# Side-chain changes in a nanobody against HypA

The target is the hydrogenase maturation factor HypA from a Chthoniobacterales bacterium: MHEFSIASGLIEKLLDFAEKNPDKKLVEVRVAIGEFTQIEEEQLRFCYESIISEMPIAGSTLTIEAVLGKVACPHCSYSGPPKYWEGVISGTPIATLECPRCGKAARASEGEECAIRSVRYTQPNEITELTR

The starting nanobody (VHH) is: QVQLQESGGGLVQAGGSLRLSCAVSGSLFRALPMDWYRQAPGKQRELVASLNPIGNTDYADSVKGRFTITRDNAKNTVYLQMNSLKPEDTAVYYCHATRFLFDPSGGADHYWGQGTQVTVSS

Predicted complex (target, then binder):
């Protein structure tokens, strides 16, 4: 499952961050996910939550910032939203790299993101004093 | 870096059992998809069993019902329990881990152990 692979890679990075911040508890990770990546948001969140359940980062929230696609056409200088192809079954449009103006292949200028934007930690809320 | 070390291979009579172990270095063990492959003399390496981080398993048809892949997260170890062994199971067995990149390319790094010999006599 593609979302499974993406979640595994994300979690690896977060465990590395957790090792560097052992006195803090991860609360939230914010990721940017571009429209051209074809990563399904709800499935990615499900994979994340399932994998972390018994790890030090359990209970953290995955917040996904969707990034709409944009294309830049090297042939006619169009810059803007991509052309969409409608899915036959799902009804969800599929962003393409076809230039909406001239019909030739364009480059993605936005919408290929798959990156951590930020992480948020809290300090431990409890301090246990053993001498009491 | 992920390092893998197999153990538990050896010579066994047909119908017997062996348990292979794969020790995995690093803090990432729980997040890694883990697999066992095997390579018989003169043949290509083939997938035997797989275990994803959520616990789903899959097996080659030739070993289904006889082999079981498991993991022990406390020991950073993956196991392959092999029952009802046949001479056709004779091969070098390799532990394999996949480390997926967090990027849209879907790229992955692949890590292999050195292998452990399993020989099943008739």
């Amino acid at each position: 499952m593609h979302e499974f692979s993406i979640a595994s890679g994300l979690i690896e990075k977060l465990l590395d961050f957790a090792e560097k911040n052992p006195d803090k508890k991860l609360v939230e990770v914010r990721v940017a996910i571009g429209e051209f990546t074809q990563i399904e948001e709800e499935q990615l969140r499900f994979c994340y939550e399932s994998i972390i359940s018994e790890m030090p980062i359990a209970g953290s929230t995955l917040t996904i910032e969707a990034v709409l696609g944009k294309v830049a056409c090297p042939h006619c200088s169009y810059s803007g939203p991509p052309k969409y192809w409608e899915g036959v079954i799902s009804g969800t449009p599929i962003a393409t790299l076809e230039c909406p103006r001239c019909g030739k292949a364009a480059r993605a200028s936005e919408g290929e993101e798959c990156a951590i934007r930020s992480v948020r930690y809290t300090q431990p809320n409890e301090i246990t004093e053993l001498t009491r | 870096q992920v390092q893998l070390q197999e153990s538990g291979g050896g010579l066994v009579q047909a119908g017997g059992s062996l348990r292979l172990s794969c020790a995995v270095s690093g803090s990432l063990f729980r997040a890694l998809p883990m697999d066992w492959y095997r390579q018989a003399p003169g043949k290509q390496r083939e997938l035997v069993a797989s275990l994803n981080p959520i616990g789903n398993t899959d097996y080659a048809d030739s070993v289904k019902g006889r082999f079981t892949i498991t993991r022990d997260n406390a020991k950073n170890t993956v196991y392959l329990q092999m029952n009802s062994l046949k001479p056709e199971d004779t091969a070098v067995y390799y532990c394999h881990a996949t480390r997926f990149l967090f990027d849209p390319s879907g790229g992955a790094d692949h890590y292999w152990g050195q292998g452990t010999q399993v020989t099943v006599s008739s």

The site is largely helical, taking in the target's Phe4 through Glu19 and the stretch around Ile51, with Met55 on an adjoining loop and Cys114 to Ile116 on a strand. All structures and effects on binding here come from computation, not experiment. Numbering is sequential along each chain, and each variant is compared with the template, the best design up to that point.

## N52M

The binder's Asn52, in CDR2, rests against the target's Phe4. Methionine is predicted to be tolerated, with no real gain, so the template stays. It touches the same ring, and its greater hydrophobicity seems to add little.

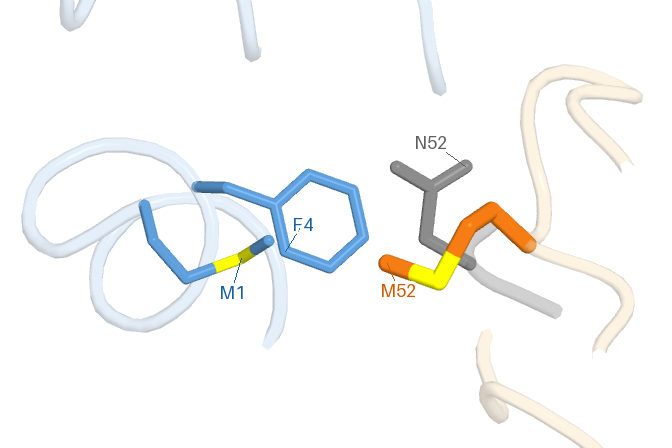
N52M beside target Met1 and Phe4, with the old side chain gray, the new one orange and target residues blue. Throughout, dashed lines are the polar contacts of just the one model drawn; a bond that most other predictions lack is treated as absent in the text.

## F102Y

Phe102 in CDR3 sits among the target's Ile6, Gly9, Leu10, Lys13, Val31, Cys114, Ala115 and Ile116. Tyrosine is predicted to impair binding and is dropped. No reliable pose emerges, but this mostly nonpolar pocket probably has little room or hydrogen-bonding capacity for a hydroxyl.

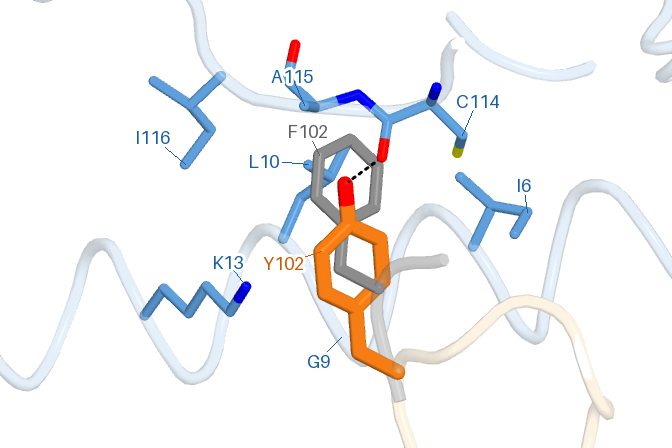
F102Y among target Ile6, Gly9, Leu10, Lys13 and Cys114 to Ile116.

## F102L

Here leucine replaces the same ring, wedged between the target's helix and strand. The variant scores below the template, again without a dependable pose. Hydrophobicity alone seems insufficient, perhaps because leucine cannot fill the space of a flat ring.

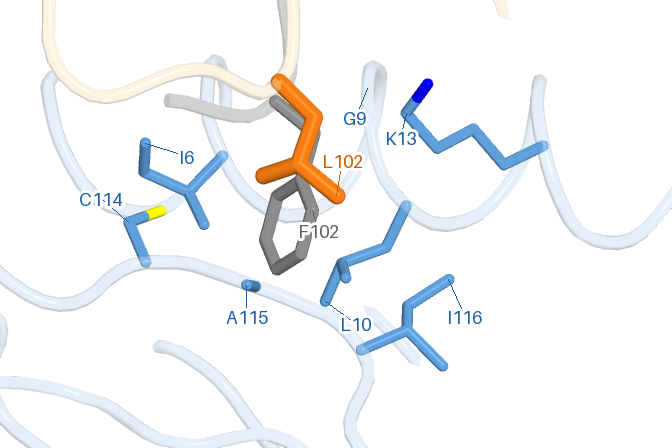
F102L with target Ile6, Gly9, Leu10, Lys13 and Cys114 to Ile116.

## P104F

Further along CDR3, Pro104 lies against the target's Thr37 and Cys114. Phenylalanine is predicted to destabilize the complex, so proline stays. The binding mode becomes uncertain; the larger ring may crowd the surface, or the loop may need proline's rigidity.

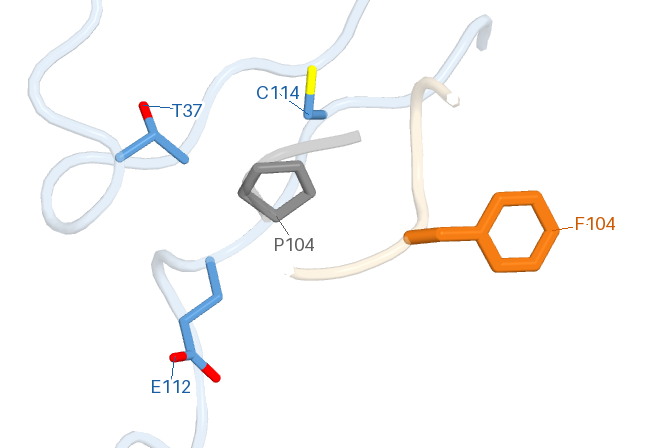
P104F laid onto the template's pose, near target Thr37, Glu112 and Cys114.

## A31L

The binder's Ala31, in CDR1, only grazes the target's Ser8, Ile11 and Met55. Leucine is predicted to be advantageous, and this variant becomes the template.

The longer side chain meets Ile11, Glu12, Leu15 and Met55, apparently filling a hydrophobic hollow that alanine leaves open. Elsewhere, the binder's Pro33 and Phe100 gain contact with target Phe4 while Asn52 loses it.

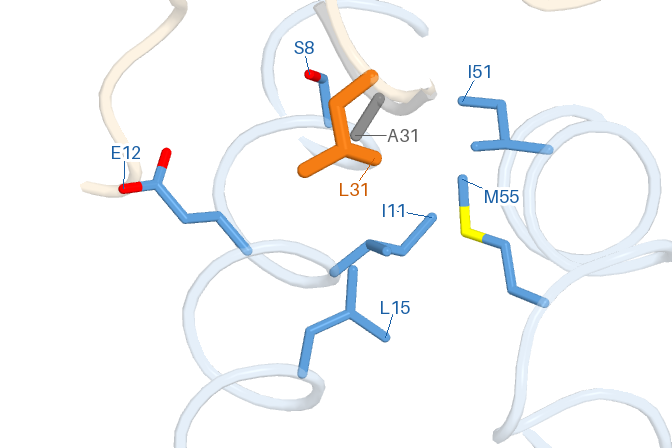
A31L with target Ser8, Ile11, Glu12, Leu15, Ile51 and Met55.

## P33F and L101H

Pro33 in CDR1 now touches the target's Phe4, while Leu101 in CDR3 just brushes Ser5 and Gly9. Together, the changes are predicted to improve binding, and both are carried forward.

Phe33 keeps the Phe4 contact and His101 remains peripheral. The binder's Leu31 gains a backbone hydrogen bond to target Ser8, while Pro53 and Phe100 lose some packing. A subtle reseating may explain the gain, but neither change can be credited alone.

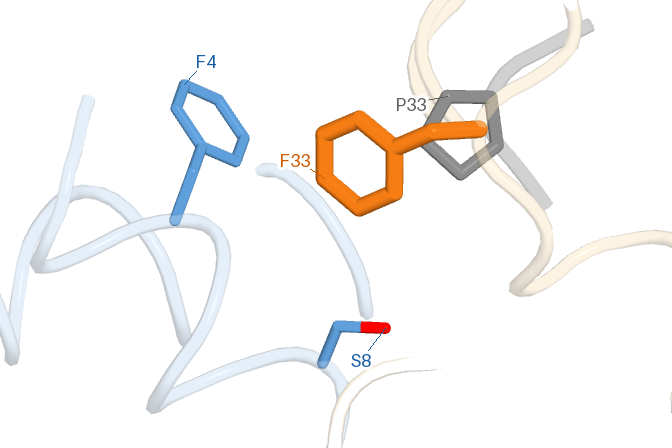
P33F next to target Phe4 and Ser8.

## S27K, F33E, N52V and I54L

In this template, the binder's Ser27 and Asn52 have no consistent partner. Phe33 touches the target's Phe4, and Ile54 touches Phe4, Ser50 and Ile51. The combination is predicted to stabilize the complex and becomes the template.

Lys27 forms a salt bridge with target Glu19, Val52 reaches Phe4, and Leu54 keeps isoleucine's partners. Glu33 makes no lasting contact, but Pro53 returns to Phe4. The new charge pair plausibly helps, though its share cannot be separated from the rest.

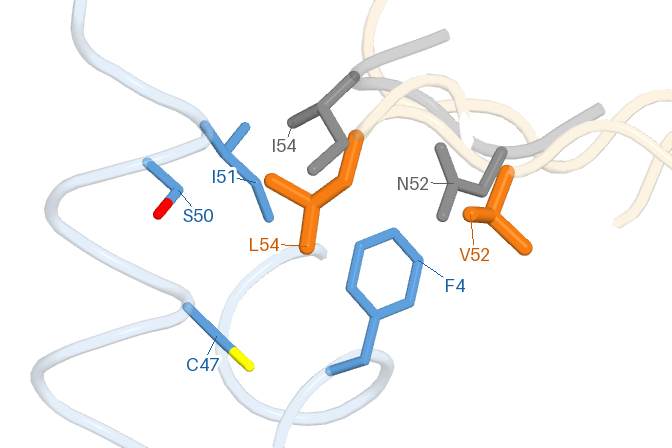
I54L and N52V near target Phe4, Cys47, Ser50 and Ile51.

## R30H

Arg30 in CDR1 lies on the target's Met55 and hydrogen-bonds to the backbone of target Glu54. With histidine, the variant scores level with the template, which is retained. The Met55 contact survives and the hydrogen bond goes, suggesting that the bond contributes little.

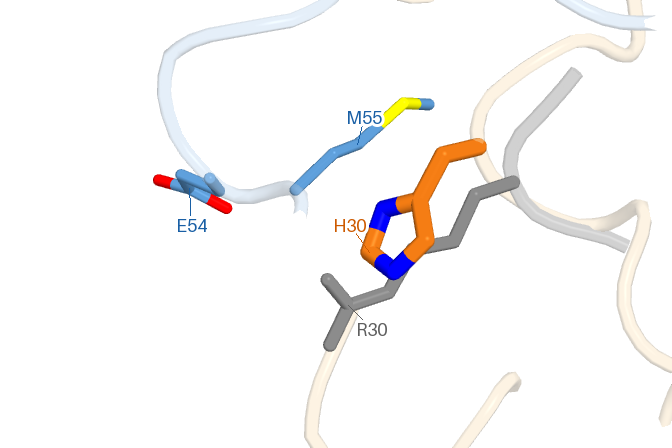
R30H beside target Glu54 and Met55.

## V52N

This change restores the binder's original asparagine where Val52 touches the target's Phe4. It is predicted to improve binding and is kept.

Asn52 touches the same ring, while Lys27 and Leu54 shed some packing, so the contacts do not explain the gain. Together with N52M, it suggests that this position needs no strongly hydrophobic side chain.

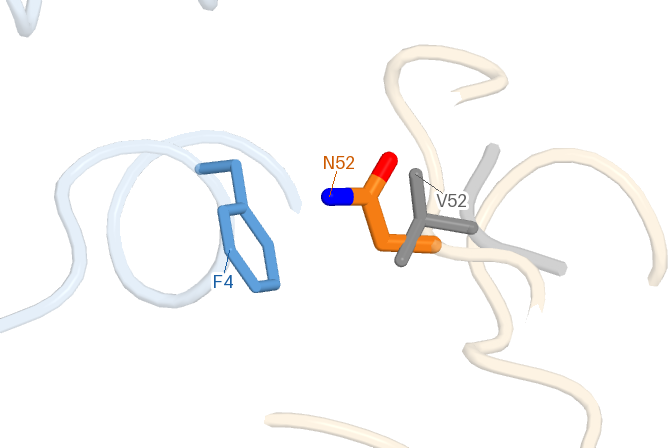
V52N next to target Phe4.

## L31I

The binder's Leu31 nestles against the target's Ile11, Glu12 and Met55, with its backbone bonded to Ser8. Isoleucine is predicted to be tolerated but no better, so leucine stays. All these contacts persist, as might be expected from a branched side chain of equal size.

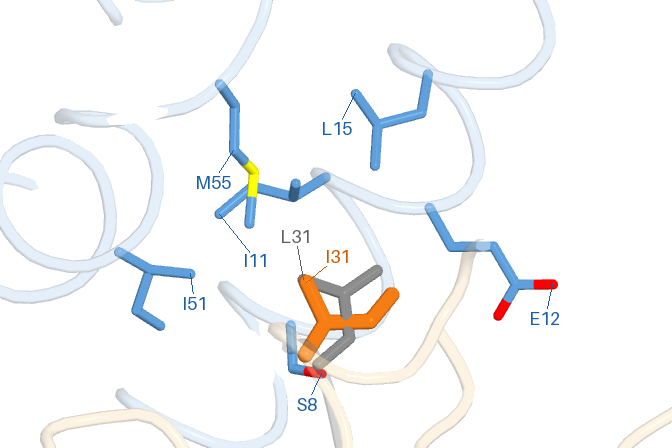
L31I with target Ser8, Ile11, Glu12, Leu15, Ile51 and Met55.

## L28V, L31F, R99N and F100Y

The binder's Leu28 touches the target's Glu12, and Arg99 forms a salt bridge with it. Leu31 occupies the hollow by Ile11 and Met55, while Phe100 covers Phe4, Ser5 and Ser8. Changing them together is predicted to be severely damaging, and the set is discarded.

No trustworthy pose remains. Losing the charge pair or crowding the helix could each contribute, but this variant cannot assign blame.

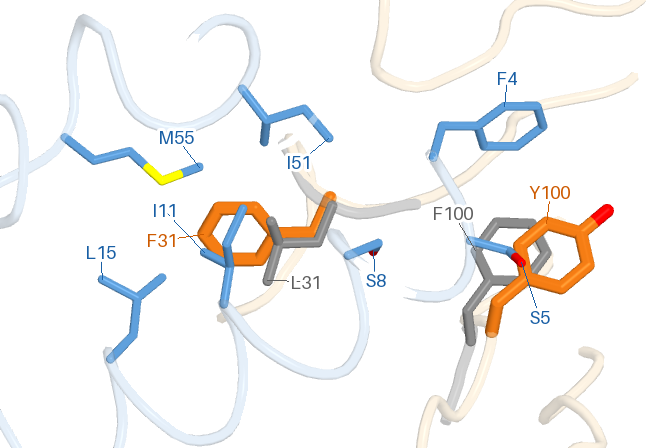
L31F and F100Y laid onto the template's pose, with target Phe4, Ser5, Ser8, Ile11, Leu15, Ile51 and Met55.

## L54R and F100R

The binder's Leu54 now contacts the target's Phe4, Cys47 and Ile51, and Phe100 contacts Phe4, Ser5 and Ser8. The double arginine variant scores far below the template and is rejected. Its placement is uncertain, but either change would bring a charge to an uncharged patch, probably shedding water without finding an acidic partner.

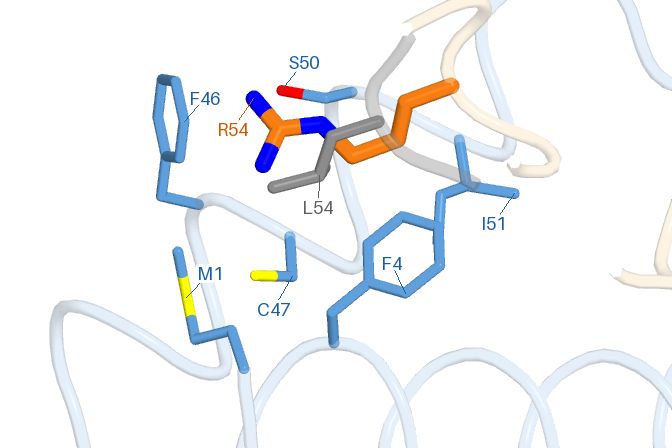
L54R near target Met1, Phe4, Phe46, Cys47, Ser50 and Ile51.

## F102I

The binder's Phe102 still spans the pocket from the target's Ile6 and Leu10 to Ile116. Isoleucine is predicted to impair binding sharply, so the ring stays.

Ile102 touches only Gly9, Leu10 and Lys13, losing Ile6, Val31 and the whole Cys114 to Ile116 stretch. With the leucine and tyrosine results, this suggests a pocket that needs both phenylalanine's reach and its nonpolar tip.

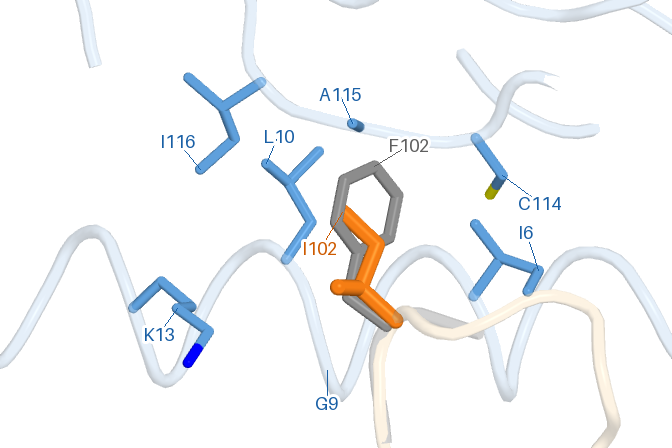
F102I among target Ile6, Gly9, Leu10, Lys13 and Cys114 to Ile116.

## L31A and H101L

Both changes restore starting residues. The binder's Leu31 engages the target's Ser8, Ile11, Glu12 and Met55, whereas His101 only skims Ser5 and Gly9. The pair is predicted to destabilize the complex greatly and is not kept.

Ala31 retains only Glu12 and loses the backbone hydrogen bond, while Leu101 is as peripheral as histidine. Given the earlier A31L result, the emptied hollow is the likelier cause, although position 101 may contribute.

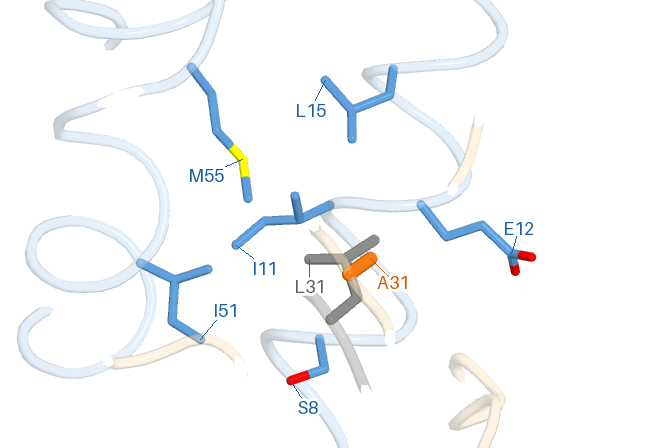
L31A with target Ser8, Ile11, Glu12, Leu15, Ile51 and Met55.

## L31F

Phenylalanine is now the sole change, replacing the binder's leucine against target Ile11, Glu12 and Met55. It is predicted to be highly damaging, and the template stands.

The ring touches Leu15 and Met55 but loses Ile11, Glu12 and the backbone bond to Ser8. It seems too bulky to settle in, and could by itself account for much of the loss in the earlier variant containing it.

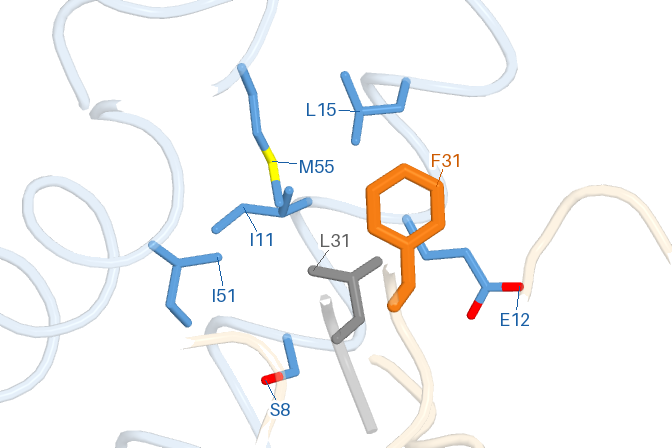
L31F with target Ser8, Ile11, Glu12, Leu15, Ile51 and Met55.

## P53I

Pro53 in CDR2 sits against the target's Phe4 and Ile51. With isoleucine, the variant falls far below the template in the predictions, so proline remains.

Ile53 keeps both partners, but the binder's Asn52 and Phe100 lose Phe4, and Leu54 loses Cys47. Proline's compact, rigid ring probably lets its neighbors seat properly.

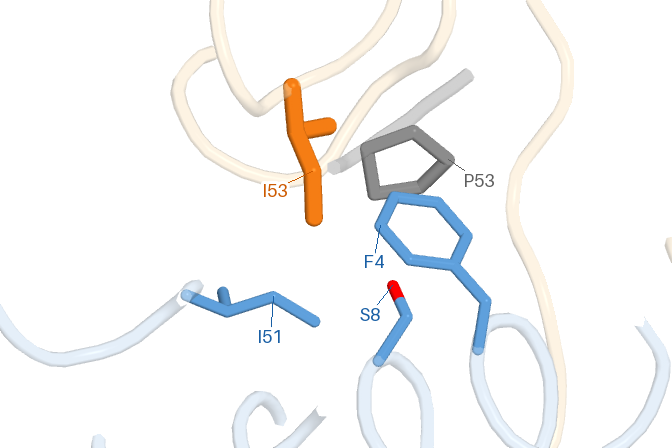
P53I beside target Phe4, Ser8 and Ile51.

## L31M

Methionine replaces the binder's Leu31, whose side chain meets target Ile11, Glu12 and Met55 and whose backbone bonds to Ser8. The change is predicted to impair binding severely and is dropped.

Met31 touches Ser8, Ile11, Leu15, Ile51 and Met55, yet the hydrogen bond disappears, and the binder's Pro53, Leu54 and Phe100 each lose some packing. The longer, flexible chain may shift the binder, so wider contact need not mean better fit.

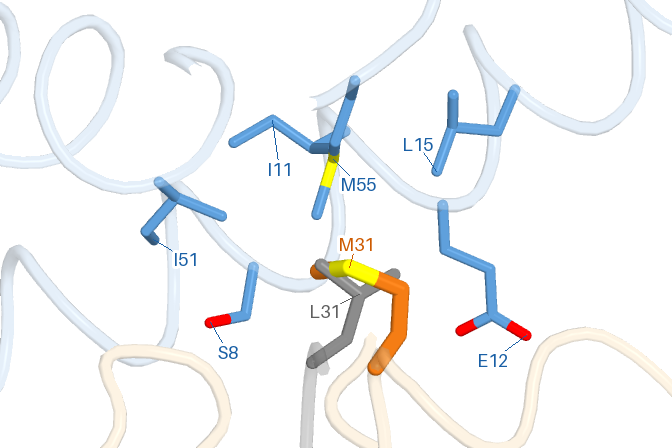
L31M with target Ser8, Ile11, Glu12, Leu15, Ile51 and Met55.

## The resulting design

The best design overall is the template reached with V52N: QVQLQESGGGLVQAGGSLRLSCAVSGKLFRLLEMDWYRQAPGKQRELVASLNPLGNTDYADSVKGRFTITRDNAKNTVYLQMNSLKPEDTAVYYCHATRFHFDPSGGADHYWGQGTQVTVSS

It carries S27K, A31L, P33E, I54L and L101H, and scores far above the starting nanobody, with a confidently modelled interface.

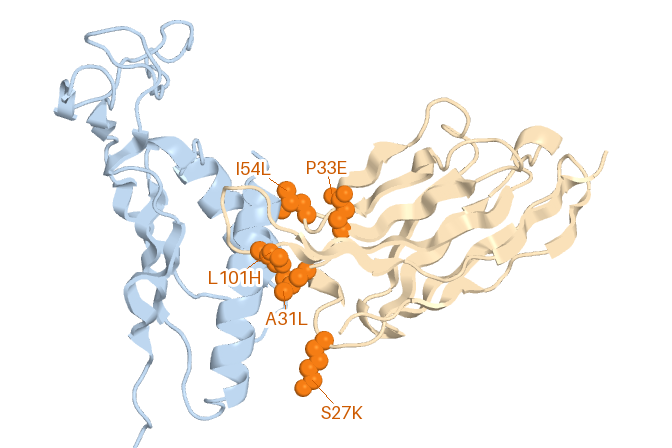
The final complex, with the target pale blue, the binder pale orange and side chains that differ from the start as orange spheres.

## What HypA wants from a binder

The predictions favor closely fitted hydrophobic side chains. Binder position 102 prefers phenylalanine in the pocket lined by target Ile6, Leu10 and Ile116, over tyrosine, leucine or isoleucine. Position 31 prefers leucine or isoleucine against target Ile11 and Met55, with its backbone bonded to Ser8; alanine appears too small, and phenylalanine and methionine the wrong shape.

Around target Phe4, the favored binder arrangement is Asn52, Pro53, Leu54 and Phe100, and placing arginines at both 54 and 100 is best avoided. Prolines 53 and 104 each outscore the bulkier replacement tried.

Positive charges appear better placed opposite the target's acids: binder Lys27 with Glu19, Arg99 with Glu12 and, in the final model, Arg30 with Glu54. Arg30 tolerates histidine, and the other pairs are never tested alone, so the firmest predicted preferences concern shape at binder positions 31, 53 and 102.